# Mutating a helical minibinder against bacterial ribonuclease 3

The starting design is a 64-residue minibinder that lays two helices across a helical face of bacterial ribonuclease 3, an enzyme that cleaves double-stranded RNA.

Target sequence: MTGQQAERVKTLEARLGASFPRPELALTALTHKSWINEHRSEGAQDNERLEFLGDAVINLAVGHRLMERFPQMKEGELTPLRARIVNEEGLSRIARRLGLGELLLLGRGEELSGGRDKHSLLANALEAVFAAVYLGEGLGPVMALVDRHFAEALEGVAQALSRQDYKTKLQESAQERLKLTPRYRTVSETGPDHEKIFEVQVLLGEEVYATATGRSKKDAEQMAARTALDEWHKRIEKPEAVISPASPSPKEDPPG

Starting binder: SISEEERARLEERLRELREELDGLMDEYFALIRNGASDEELDRNLRKFAAVLEAAEEIYERLQQ

Computed backbone of the complex, before any changes:
């Protein structure tokens, strides 16, 4: 392994937060098959074997963490939640944050076609890197890397699961205390079709209790319910305060 | 180098090992869901590791 290749592996170690007792595995994980096609005489191996292993290892590790964090998860819920995290887009996002693209060994054709920025190559390299960690140190260090680098994705799932509780909690409170069912009203939809932002109000009777936004109507409704529960608790704990409804948006989008 | 017949046989075996890995992963998750002991989980993980080693050996031969 050359000095430049060893430096590349040290950079990966620093960014990843792990060591490679077998640095040749780390180099293999960074080696795309296009490199091997142009450097056959050097006896190097590409990362395809490692990516296959890494796919299995990452899915198992992420699934394990999901089950530990959400023990109430129903049968059949794990696979779609795991797929929200372990997919080409999600893996490539993590790979970009680690700067894996600049560490890849690519053949000239692949380099010129923008291979360092391709979702598929980045995702595959990340899988291969995790496989190299697994083969070097076993599952324990892989779990630690999942905790470090998948933390945002895992938290996003946690927040999504928790948000589903807010509408139910508000319904139960409103029915018990007011004999009312919360109603939700979309007041605006802005942005391009693939990046829509929805603004939703929740109403108890005629009063608007909260307004919130989200990437879908369901997300915005959950956030509105969360905000309404917070306002509900404040009003109950401080009944002397006169609370006017929040000013509605001046937009005329609802009902249609 | 390996013959076309040997390559086909190795590719079929690799496909079988991939299916076995998927099955062991599903079993691992089922064990966690059912509150399995650490020993039961470790036994499943040892099978998982053995299948990964077998797949690695086949991949190395297919790279020739």
């Amino acid at each position: 392994m050359t000095g430049q290749q060893a430096e590349r592996v040290k950079t990966l170690e620093a960014r990843l937060g792990a060591s490679f007792p077998r640095p040749e595995l780390a180099l293999t994980a960074l080696t795309h098959k296009s490199w091997i096609n142009e450097h056959r005489s050097e006896g190097a191996q590409d990362n395809e074997r490692l990516e296959f292993l890494g796919d299995a290892v990452i899915n198992l590790a992420v699934g394990h963490r999901l089950m530990e964090r959400f023990p109430q998860m129903k049968e059949g819920e794990l696979t779609p939640l795991r797929a929200r995290i372990v997919n080409e887009e999600g893996l490539s996002r993590i790979a970009r944050r680690l700067g894996l693209g600049e560490l890849l060994l690519l053949g000239r054709g692949e380099e010129l076609s923008g291979g360092r920025d391709k979702h598929s190559l980045l995702a595959n390299a990340l899988e291969a890197v995790f496989a190299a960690v697994y083969l070097g140190e076993g599952l324990g260090p892989v779990m630690a890397l999942v905790d470090r680098h998948f933390a945002e994705a895992l938290e996003g799932v946690a927040q999504a699961l928790s948000r589903q509780d807010y509408k139910t909690k508000l319904q139960e409170s409103a029915q018990e205390r007011l004999k009312l069912t919360p109603r939700y009203r979309t007041v605006s939809e802005t942005g391009p079709d693939h990046e829509k932002i929805f603004e939703v109000q929740v109403l108890l009777g005629e009063e608007v209790y909260a307004t919130a936004t989200g990437r879908s109507k369901k997300d915005a409704e959950q956030m509105a319910a969360r905000t309404a529960l917070d306002e509900w608790h404040k009003r109950i704990e401080k009944p002397e305060a006169v609370i006017s409804p929040a000013s509605p948006s001046p937009k005329e989008d609802p009902p249609g | 180098s390996i013959s076309e017949e040997e390559r086909a046989r190795l590719e079929e075996r690799l496909r079988e090992l991939r299916e076995e890995l998927d099955g062991l992963m599903d079993e691992y998750f089922a064990l966690i869901r059912n509150g399995a002991s650490d020993e039961e989980l470790d036994r499943n993980l040892r099978k998982f590791a053995a299948v990964l080693e077998a797949a690695e050996e086949i991949y190395e031969r297919l790279q020739q």

Binder helix 1 runs from the target's Phe52 past Leu60 to His64 and Met67. Helix 2 covers neighboring hydrophobic surface and brings acidic side chains to the target's Arg49. All structures and binding effects here are computed, not measured. Each mutant is made from, and compared with, the best design so far, called the parent.

## 1. p.Phe29Gln

Binder Phe29, on helix 1, nestles among the target's Leu60, Gly63, Met67, Leu78 and Arg82. The predicted consequence of glutamine here is a large loss in complex formation. The mutant cannot be placed reliably on the target, probably because a polar amide is a poor substitute for a phenyl ring in this largely greasy pocket.

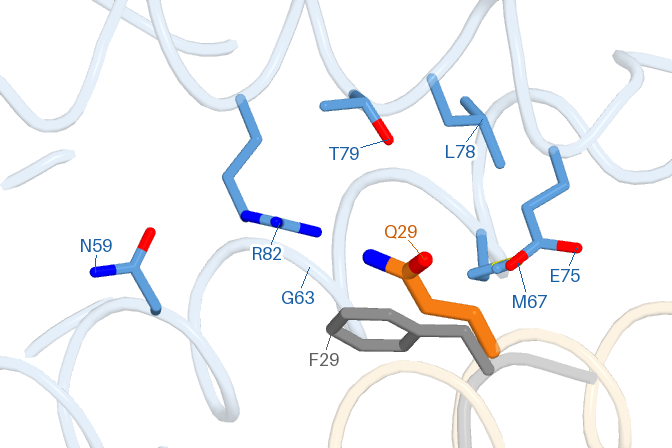
The p.Phe29Gln site, old side chain gray and new orange, with target residues including Met67, Leu78 and Arg82 in blue. Dashes in these pictures mark polar contacts in a single prediction; the text goes by what most predictions agree on, which may be fewer bonds.

## 2. p.Arg18Tyr

Earlier on helix 1, binder Arg18 lies against target Phe52. Modeling suggests that tyrosine loosens binding relative to the parent. No dependable arrangement emerges, so I can only guess that a rigid ring fits beside Phe52 less easily than flexible arginine.

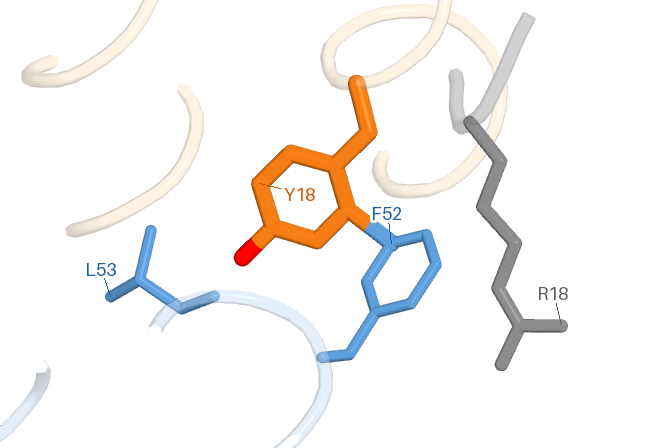
Binder p.Arg18Tyr beside target Phe52 and Leu53.

## 3. p.Met25Ile and p.Glu60Asp

Binder Met25, on helix 1, touches target Asn59 and Leu60, while Glu60, on helix 2, leans on target Arg49 and forms a salt bridge with it. Predicted affinity improves, and this mutant becomes the parent.

Ile25 contacts target Ala56 and Leu60, Asp60 keeps the salt bridge, and binder Phe48 gains target Val57. Compact isoleucine may seat the helices more snugly, but neither mutation can be credited alone.

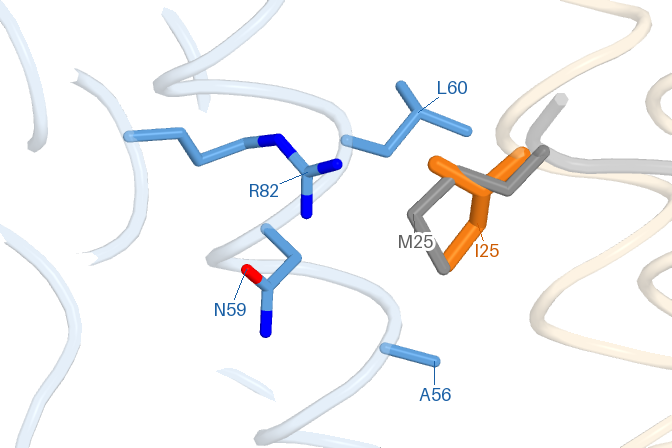
Binder p.Met25Ile with target Ala56, Asn59 and Leu60.

## 4. p.Phe48Ile

Binder Phe48, on helix 2, covers target Ala56, Val57 and Leu60. For complex formation, the computed result of isoleucine is a large loss. The binder finds no convincing position, perhaps because a shorter, branched side chain cannot span the patch as the flat ring does.

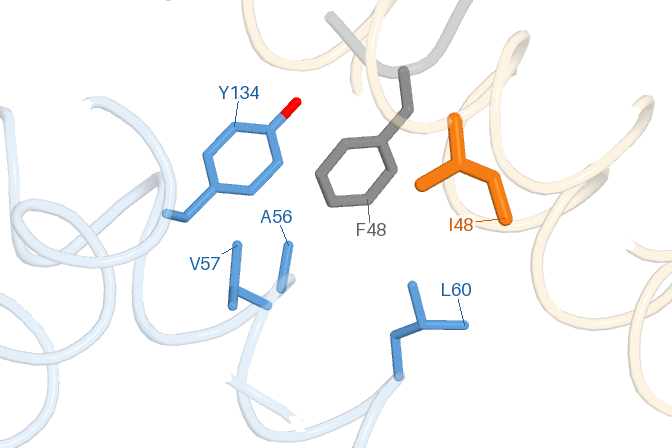
Binder p.Phe48Ile among target Ala56, Val57, Leu60 and Tyr134.

## 5. p.Leu14Ile and p.Tyr28Phe

On binder helix 1, Leu14 only grazes target Phe52, whereas Tyr28 rests on target Leu60 and His64 and hydrogen-bonds to the histidine. Together, the mutations are predicted to loosen binding greatly.

There is no trustworthy complex to inspect. Phenylalanine lacks the hydrogen-bonding hydroxyl, and isoleucine suits a helix less well than leucine, so either or both could be responsible.

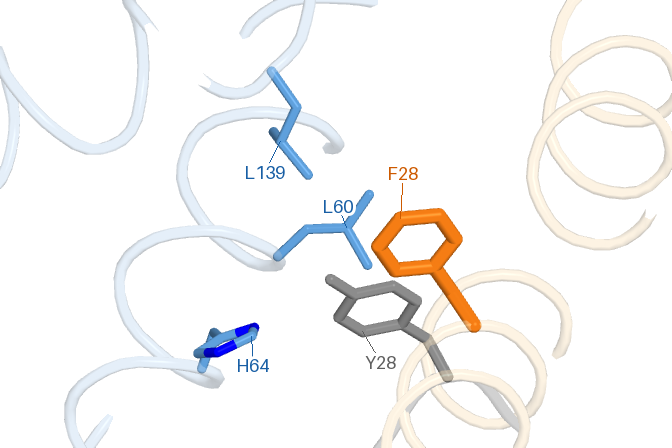
Binder p.Tyr28Phe near target Leu60, His64 and Leu139.

## 6. p.Arg33Gln

Near the end of helix 1, binder Arg33 lies along target Met67 and Glu75. With glutamine, expected affinity declines from the parent's.

Gln33 keeps Met67 and hydrogen-bonds to the backbone of target Met73, but gives up Glu75, and binder Phe29 loses target Leu78. The new bond apparently does not make up for arginine's reach.

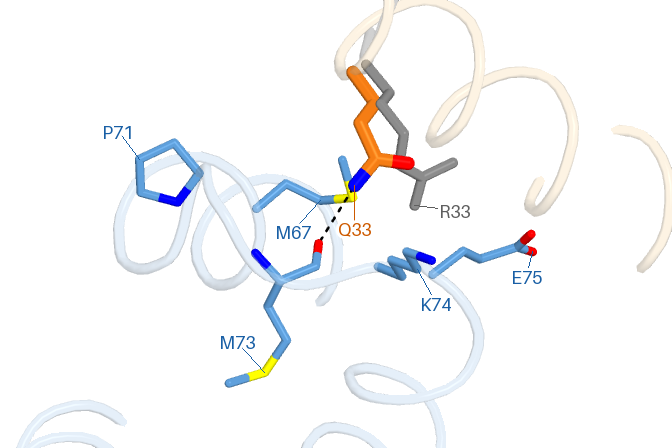
Binder p.Arg33Gln with target Met67, Met73 and Glu75.

## 7. p.Asp26Glu

Binder Asp26, on helix 1, just brushes target Arg82. The predicted effect of glutamate on complex formation is a gain, and the mutation is carried forward. Glu26 forms a salt bridge with Arg82, most likely because the extra methylene brings the same charge within pairing distance.

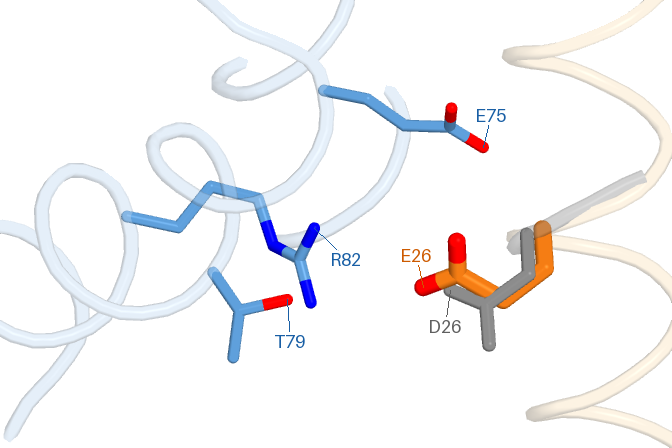
Binder p.Asp26Glu alongside target Glu75, Thr79 and Arg82.

## 8. p.Leu21Phe

In the parent, Leu21 of binder helix 1 sits against target Phe52 and Ala56. Modeling suggests that phenylalanine makes binding much looser. The mutant's placement is uncertain; my reading is that the ring is too bulky where the helices approach closely.

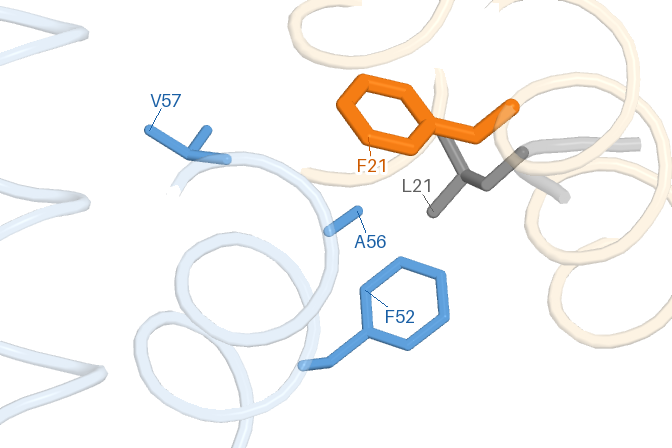
Binder p.Leu21Phe facing target Phe52, Ala56 and Val57.

## 9. p.Arg33Glu

This mutation reverses the charge of binder Arg33, which touches target Met67 and Glu75. Predicted affinity falls far below the parent's.

Glu33 retains only Met67, while binder Phe29 trades target Leu78 for Glu75. Losing arginine's contact with Glu75 probably hurts, and repulsion between the carboxylates may add to the cost.

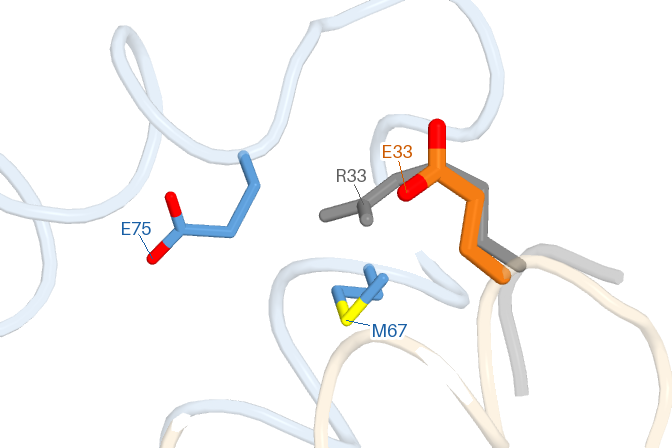
Binder p.Arg33Glu beside target Met67 and Glu75.

## 10. p.Leu52Val

Binder Leu52, on helix 2, meets target Leu53 and Leu135. Valine brings a computed gain in complex formation, making this mutant the parent.

Val52 keeps Leu53 and exchanges Leu135 for target Tyr134, which binder Phe48 now also reaches. Meanwhile, binder Phe48 leaves target Leu60, binder Leu21 leaves target Ala56, and a salt bridge the parent had between binder Arg18 and target Asp55 disappears. The smaller side chain may let helix 2 settle toward Tyr134, though these mixed changes do not clearly explain the gain.

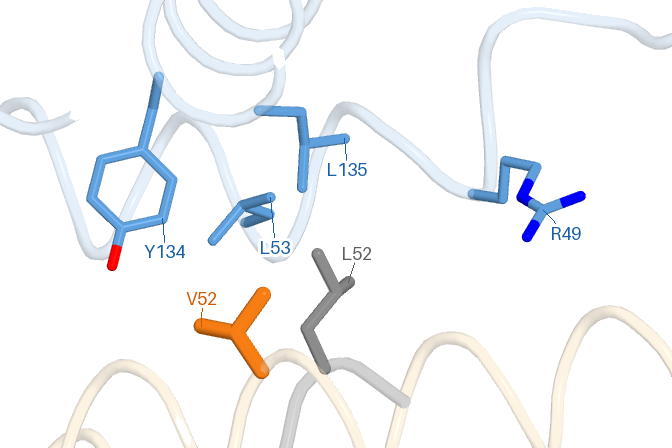
Binder p.Leu52Val among target Leu53, Tyr134 and Leu135.

## 11. p.Phe29Tyr

This adds a hydroxyl to binder Phe29, in the pocket formed by target Leu60, Gly63, Met67, Leu78 and Arg82. The modeled complex points to much weaker binding than the parent's.

Tyr29 keeps all those neighbors and adds hydrogen bonds to target Arg82 and the backbone of Asn59, so the contacts alone do not explain the loss. Possibly, stripping water from the hydroxyl and fitting it in costs more than the bonds repay.

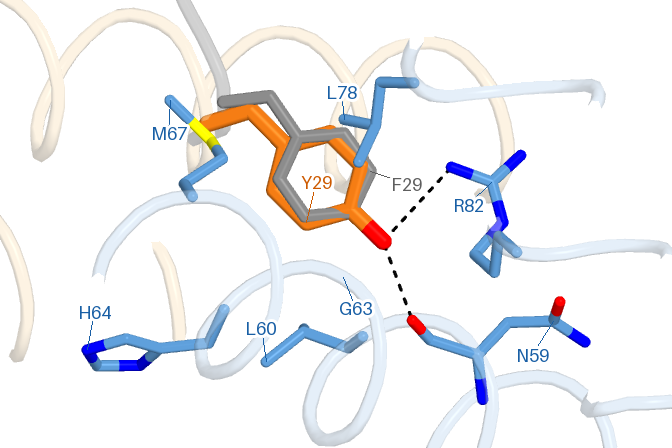
Binder p.Phe29Tyr with target Asn59, Leu60, Met67, Leu78 and Arg82.

## 12. p.Phe48Tyr

Binder Phe48 now lies over target Ala56, Val57 and Tyr134. With tyrosine, expected affinity drops steeply.

Tyr48 touches target Leu53 and Ala56, abandoning Val57 and Tyr134, and binder Phe29 loses target Leu78. Taken with the isoleucine mutant, this suggests a site that needs both the shape and the apolar tip of phenylalanine.

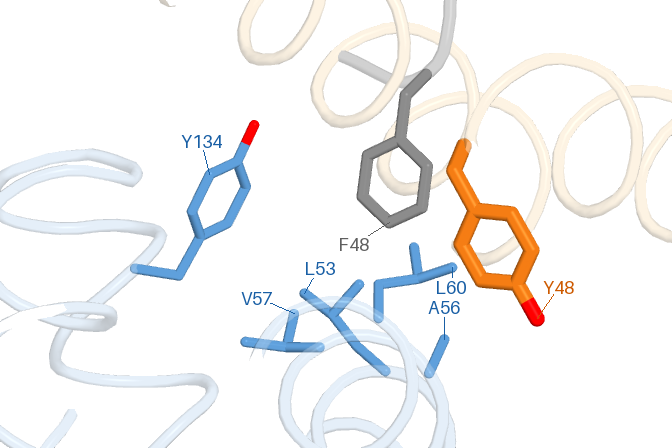
Binder p.Phe48Tyr near target Leu53, Ala56, Val57 and Tyr134.

## 13. p.Leu21Phe and p.Arg33Glu

In this parent, binder Leu21 contacts target Phe52, and binder Arg33 contacts target Met67 and Glu75. The pair's predicted consequence is a large loss in complex formation. No well-defined binding mode results. Each mutation was very costly alone in an earlier parent, and nothing suggests that they compensate for one another.

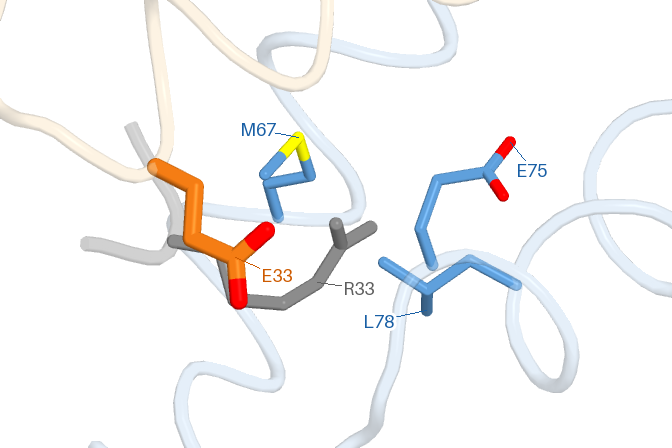
Binder p.Arg33Glu with target Met67, Glu75 and Leu78.

## 14. p.Arg33Lys

Lysine keeps the positive charge that binder Arg33 holds against target Met67 and Glu75. Modeling indicates that it loosens binding greatly.

Lys33 touches Met67 but not Glu75, just as glutamine and glutamate did. Charge alone therefore seems insufficient, and arginine's length and broad guanidinium group are probably what matter.

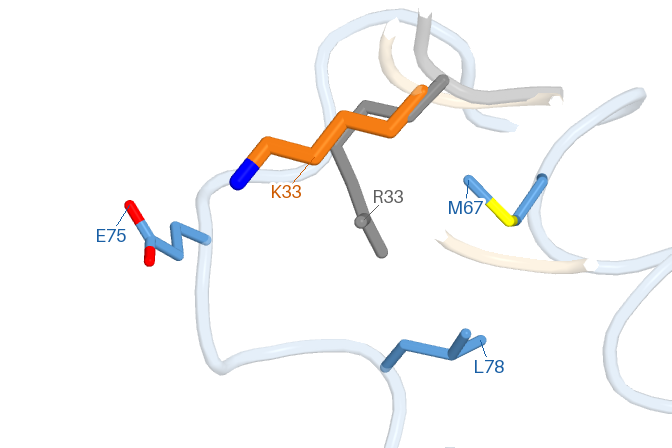
Binder p.Arg33Lys beside target Met67, Glu75 and Leu78.

## 15. p.Glu56Ala

Binder Glu56, on helix 2, forms a salt bridge with target Arg49 and rests against target Leu135. With alanine, predicted affinity declines from the parent's.

Ala56 scarcely reaches target Arg49 and Leu53. Binder Arg18 regains its bridge to target Asp55, and binder Leu45 and Phe48 pick up target Leu60, but these apparently do not offset the lost ion pair and packing.

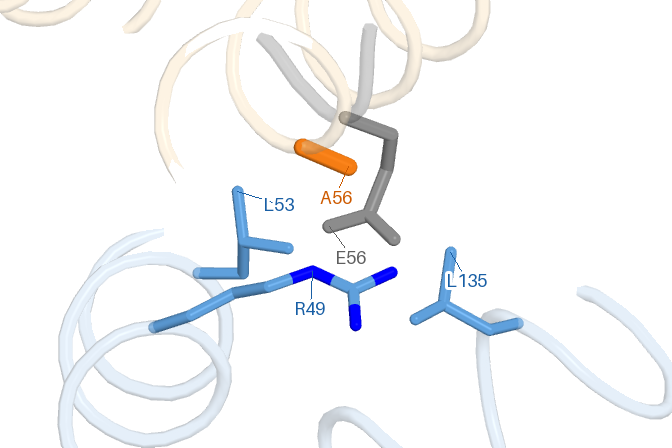
Binder p.Glu56Ala near target Arg49, Leu53 and Leu135.

## The final design and what the target wants

The best design is mutant 10, which carries p.Met25Ile, p.Asp26Glu, p.Leu52Val and p.Glu60Asp. It is predicted to bind far better than the start, with a confidently modeled interface.

Final binder: SISEEERARLEERLRELREELDGLIEEYFALIRNGASDEELDRNLRKFAAVVEAAEEIYDRLQQ

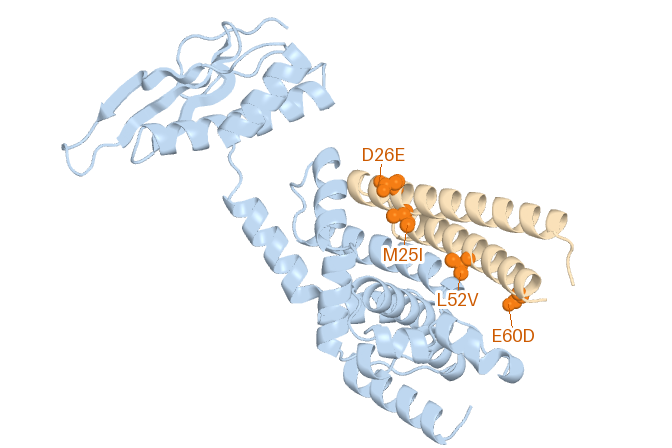
The whole final complex, target pale blue and binder pale orange, with side chains that differ from the start as orange spheres.

The predictions favor a hydrophobic center anchored by binder Phe29, in the pocket between target Leu60, Met67 and Leu78, and binder Phe48, over target Ala56, Val57 and Tyr134. Around these rings they favor modest aliphatic side chains on the binder: Leu21, Val52 and Ile25, the last tested only together with Asp60. Binder Tyr28, hydrogen-bonded to target His64, looks worth keeping, although it was never changed alone.

At the edges, they favor binder acids that reach target arginines: Glu26 for Arg82, and Glu56 and Asp60 for Arg49. They also prefer arginine at binder position 33, against target Met67 and Glu75, and at position 18, against target Phe52.

They disfavor tyrosine at either phenylalanine anchor, replacing those rings with the smaller residues tried, aromatic bulk at binder positions 18 and 21, and removing the acid at 56. Even lysine is a poor stand-in at 33, where the models appear to want arginine's shape as well as its charge.